# Side-chain preferences of a minibinder against pyrrolidone-carboxylate peptidase

A tryptophan, flanked in its loop by an arginine and a proline, marks one end of this site on pyrrolidone-carboxylate peptidase from Cyanobacteriota. The site continues along a helix bearing both hydrophobic and charged side chains, and ends in another loop.

Target sequence: MLLTTFAPWRAHQPSNAADDLVAYLQQQQQIPPGTTVLRHIPVSFELAPIRVMAKLVELRSPMVVCCGMAEGRSHLHLERYGKGKDIALESSLPLAELLVNTHLSGISDDAGTYVCNHLYYRLLEAIAQHRWPVQALFVHIPPLSPATRPIFAHDLALILKRLAVLASRSA

The starting design was a helical minibinder of 82 residues: NDDDDNSGLDEGSKKARSVARMLLKGLRKHPAAKQTFASVGIDLDAMTVTQFRRAVRSGEPGVSAGLDRLFSDAEAEAMRRQ

All structures and binding outcomes here were computed, and none was checked by experiment. Each design added one mutation to the current lead, the best design up to that point, and was compared with it.

## Helix 2 beside the tryptophan loop

The first design carried K15->Q in binder helix 2, where the lysine had rested against target R131 and P133. The mutation was predicted to be neutral, and the start remained the current lead. The glutamine touched R131 and hydrogen-bonded to its backbone but left P133, so the gain and loss may have cancelled.

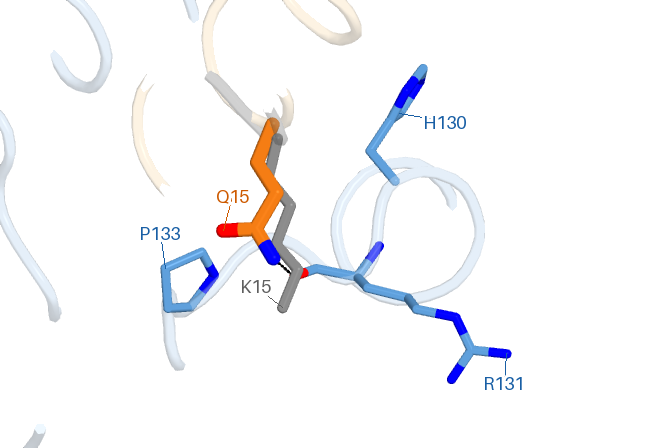
Binder mutation K15->Q near target H130, R131 and P133, with the old side chain in gray, the new one in orange and target residues in blue. Dashes in these pictures mark polar contacts in a single prediction; the description keeps to bonds found in a majority of the models.

K15->E reversed the charge of the same lysine beside target R131 and P133. Expected affinity stayed about the same, and K15 was retained. The glutamate lay against target R131, W132 and P133, while binder H30 lost its hydrogen bond to target E46. Positive, neutral and negative side chains fared alike, suggesting that charge mattered little here.

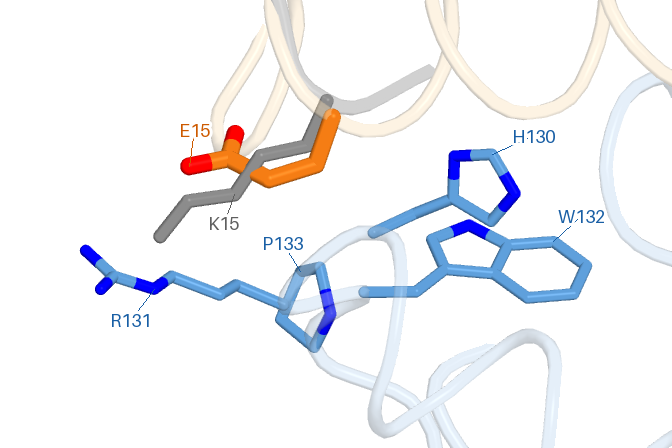
Binder mutation K15->E with target H130, R131, W132 and P133.

One turn along the binder helix, V19->M lengthened a side chain that had contacted target H130 and W132. This was predicted to impair binding and was dropped. The methionine kept W132 and reached target V57 but lost H130, and the hydrogen bond from binder H30 to target E46 disappeared. The space probably suited a compact valine better than a longer chain.

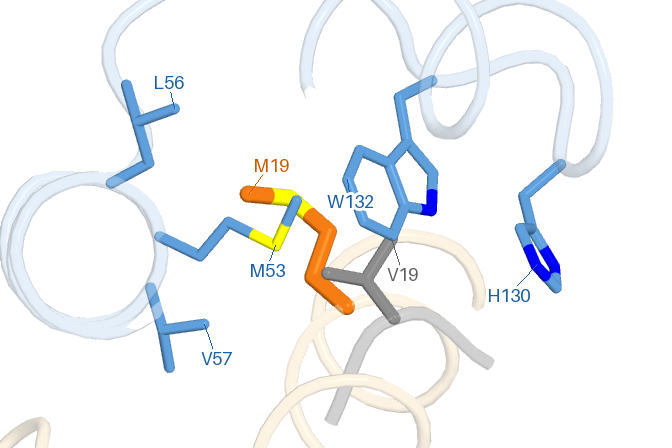
Binder mutation V19->M among target M53, L56, V57, H130 and W132.

## The middle of helix 2

L23->F put an aromatic ring where the binder's leucine had sat against target M53 and A54. The design was expected to reduce affinity sharply and was set aside. No reliable bound arrangement emerged, so new contacts could not be assigned. A rigid ring may have been too bulky to fit between the helices.

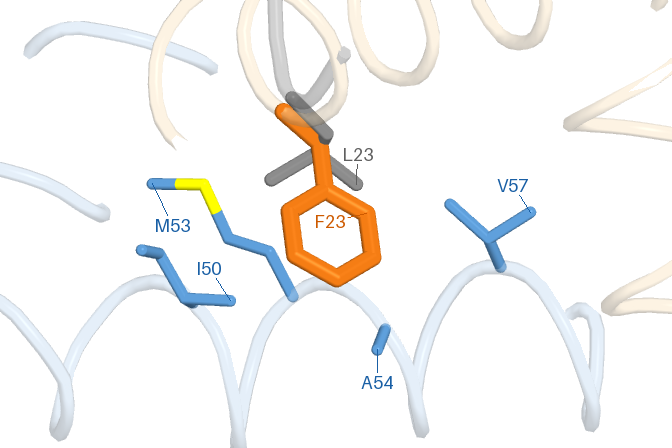
Binder mutation L23->F facing target I50, M53, A54 and V57.

With L23->Y, a tyrosine replaced that same leucine over target M53 and A54. It was predicted to be strongly deleterious, and L23 stayed. The binder's placement was again uncertain. Both rings fared badly, which pointed to size or shape more than to the hydroxyl.

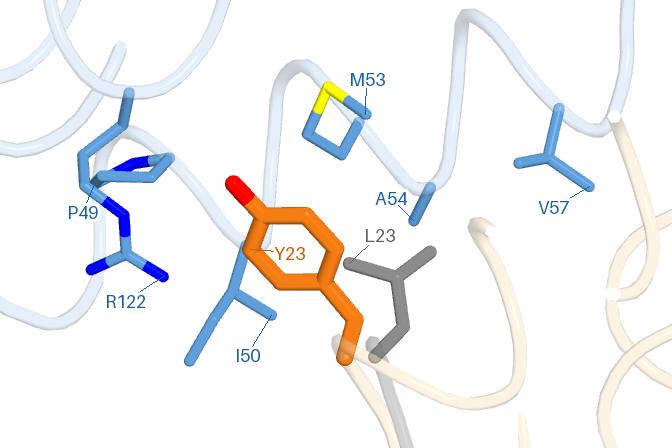
Binder mutation L23->Y with target P49, I50, M53, A54, V57 and R122.

Next door, M22->E introduced a charge in place of a binder methionine that had touched target M53, A126 and H130. The mutation was predicted to improve binding, and this design became the current lead. The glutamate formed a salt bridge with target R122 and a hydrogen bond with H130. In this background, those polar interactions apparently more than repaid the lost hydrophobic contact.

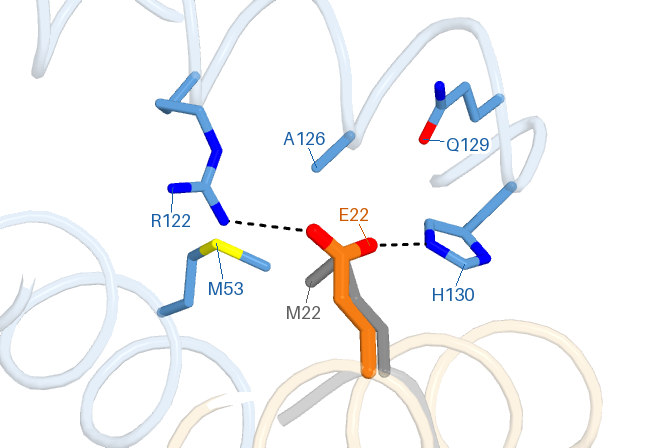
Binder mutation M22->E near target M53, R122, A126, Q129 and H130.

## Contacts with target L47 and H130

In the loop after binder helix 5, L70->I altered the branching of a residue that had leaned on target L47. A large reduction in affinity was expected, so leucine was kept. The complex could not be modelled with confidence, leaving no contacts to explain the result. Isoleucine branches closer to the backbone and may have disturbed the loop's shape.

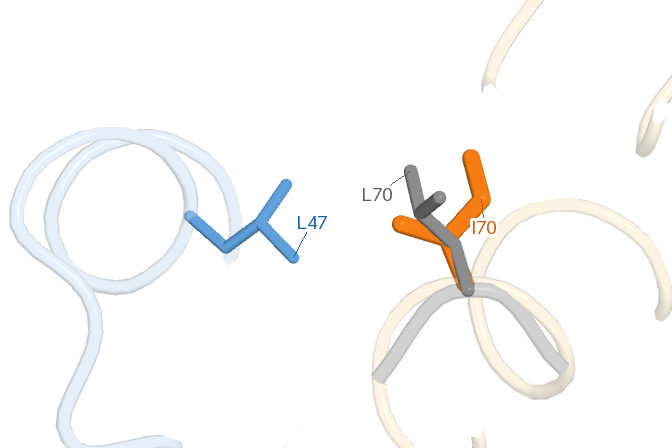
Binder mutation L70->I beside target L47.

Back on binder helix 2, S18->Y replaced a serine that had both touched and hydrogen-bonded to target H130. It was predicted to impair binding severely and was not carried forward. The binder found no dependable position on the target. Tyrosine also has a hydroxyl, but holds it much farther from the backbone, and its ring probably crowded the histidine.

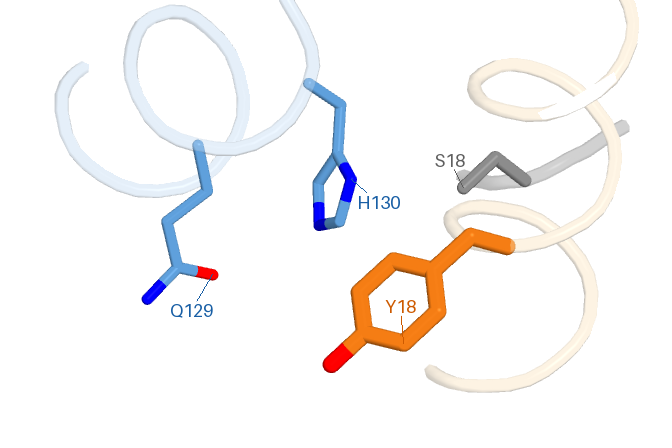
Binder mutation S18->Y beside target Q129 and H130.

V19->F enlarged the binder valine, which in the current lead lay among target V57, H130 and W132. The prediction was strongly deleterious, and valine remained. No trustworthy model of the complex resulted. Together with the methionine design, this suggested a recess with little room to spare.

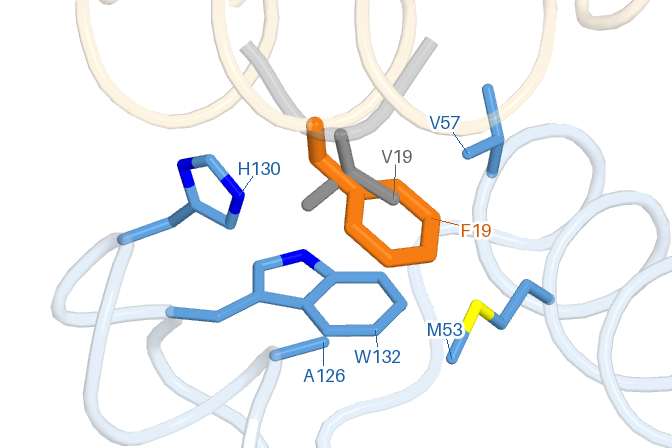
Binder mutation V19->F among target M53, V57, A126, H130 and W132.

## Along the target helix

R53->F changed an arginine in binder helix 4 that had made no consistent contact with the target. This design was expected to enhance affinity greatly and became the current lead, carrying E22 with it. The phenylalanine settled against target V57, and binder V19 gained a contact with target M53. The ring likely extended the hydrophobic patch and helped helix 2 sit more closely.

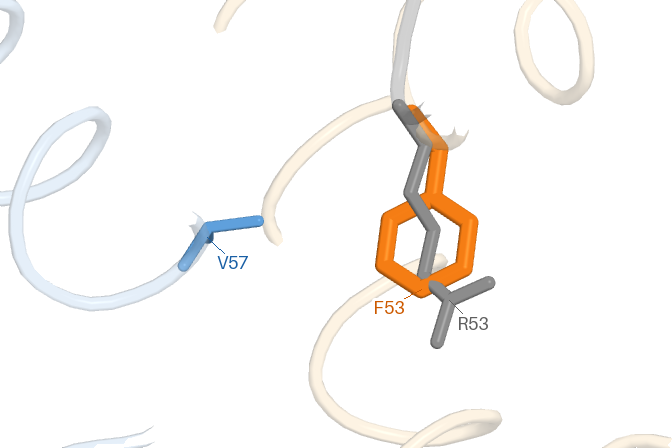
Binder mutation R53->F next to target V57.

S13->D placed an acid early in binder helix 2, where the serine had lacked a stable partner on the target. Predicted binding was essentially unchanged, and the mutation was left out. The aspartate made a salt bridge with target R60, and binder R57 picked up a contact with target E58. An ion pair at the rim may barely repay the cost of shedding water.

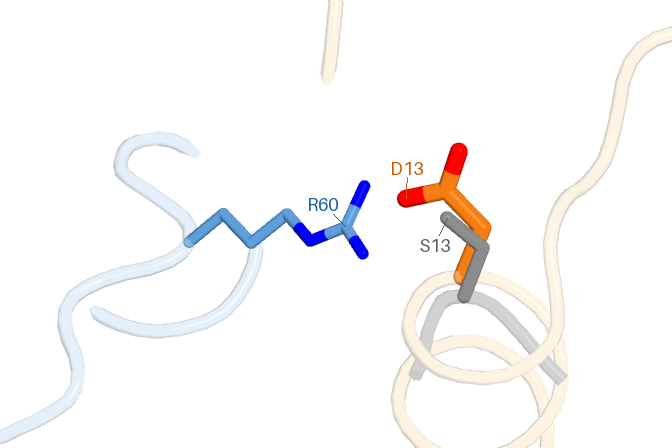
Binder mutation S13->D next to target R60.

Toward the other end of binder helix 2, L27->Y replaced a leucine that had met target I50. Affinity was expected to fall steeply, so the current lead stood. The tyrosine still touched I50, and the contacts alone did not explain the loss. A larger, partly polar side chain may have fitted this hydrophobic spot poorly.

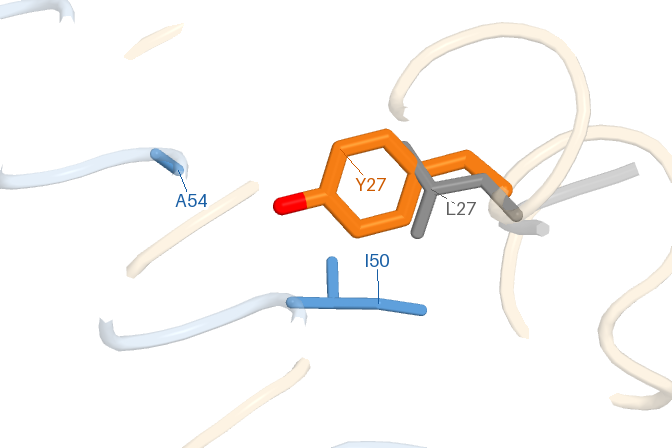
Binder mutation L27->Y with target I50 and A54.

## The rim from target R122 to P133

E22->M restored the binder's original methionine. The glutamate had paired with target R122 and hydrogen-bonded to H130, while lying near the like-charged target E125. The reversal was predicted to be neutral, and E22 was kept. The methionine contacted target M53 instead. Glutamate's earlier advantage thus seemed to depend on context, perhaps mattering less once binder F53 was present.

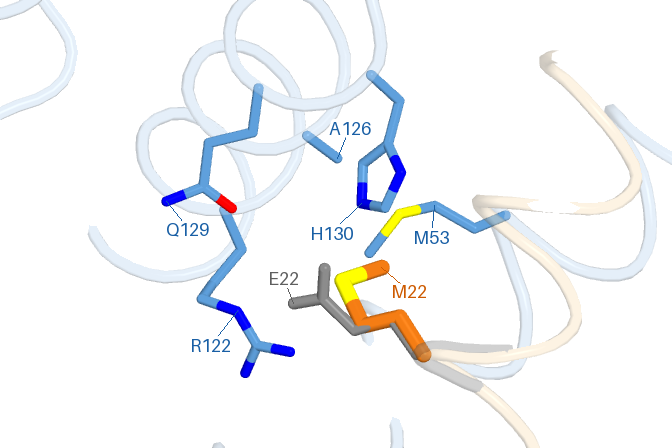
Binder mutation E22->M near target M53, R122, A126, Q129 and H130.

G12->I added a side chain early in binder helix 2, where the glycine had only grazed target P133. No real change in affinity was expected, and glycine stayed. The isoleucine made fuller contact with P133, but binder R57 lost a hydrogen bond to the backbone of target V57, possibly an even trade.

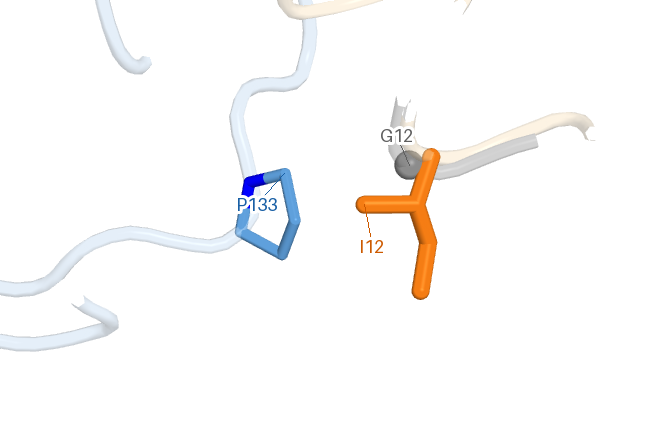
Binder mutation G12->I beside target P133.

## The binder loops around target L47

F71->P exchanged a binder loop residue whose ring had spanned target L47, I50 and R51. The mutation was predicted to be beneficial and joined E22 and F53 in the current lead. Proline touched only L47, but contacts appeared elsewhere. Binder A33 met target L47, the backbone of binder L67 hydrogen-bonded to target R51, and binder K15 hydrogen-bonded to the backbone of target R131. By restricting the loop, proline may have seated the whole binder more favorably.

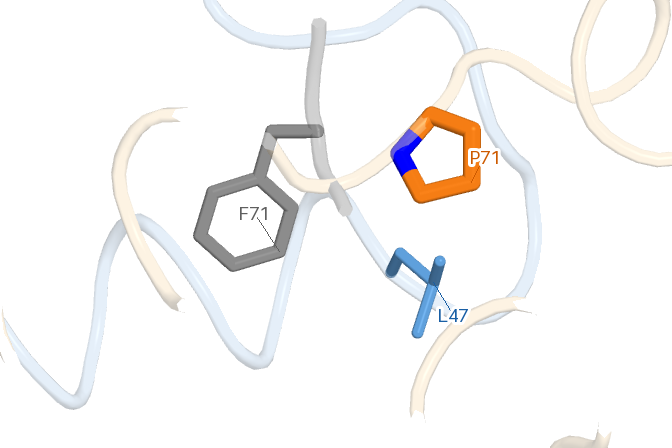
Binder mutation F71->P at target L47, with the old binder superimposed on the new pose.

In the loop after binder helix 2, H30->L replaced a histidine lying against target E46 and L47. Its predicted effect was neutral, and it was not adopted. Leucine kept both neighbors, while binder A33 lost touch with target L47. Either side chain apparently covered this edge adequately.

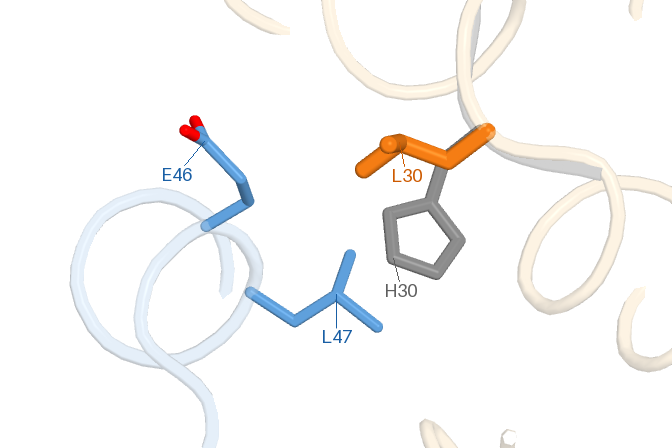
Binder mutation H30->L with target E46 and L47.

## The whole interface

The best design overall combined M22->E, R53->F and F71->P, and was predicted to bind far better than the start, with a confidently modelled interface.

Final sequence: NDDDDNSGLDEGSKKARSVARELLKGLRKHPAAKQTFASVGIDLDAMTVTQFFRAVRSGEPGVSAGLDRLPSDAEAEAMRRQ

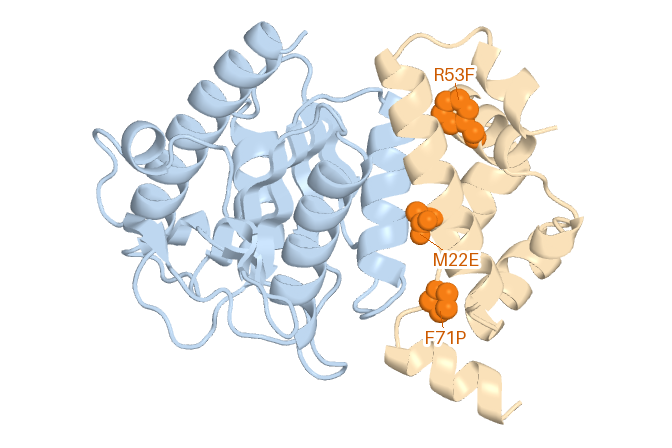
The final complex, with the target in pale blue, the binder in pale orange and the side chains that differ from the start as orange spheres.

The predictions favored compact aliphatic side chains at the center: binder V19, L23 and L27 against the surface formed by target I50, M53, A54, V57 and W132. Beside them, they favored a small hydrogen-bonding serine at binder position 18 for target H130, and phenylalanine at binder position 53 over target V57. Near target L47, the preferred binder loop had leucine at 70 and proline at 71. Binder D68 also paired with target R51, and binder D73 hydrogen-bonded to the target loop from V43 to F45, though neither position was varied.

The rim was more permissive. Glutamate at binder position 22 matched or beat methionine, although it was not among the final design's contacts, and the mutations at binder positions 12, 13, 15 and 30 made little predicted difference. The predictions argued against methionine at binder position 19, and most strongly against isoleucine at 70 and aromatic rings at 18, 19, 23 and 27.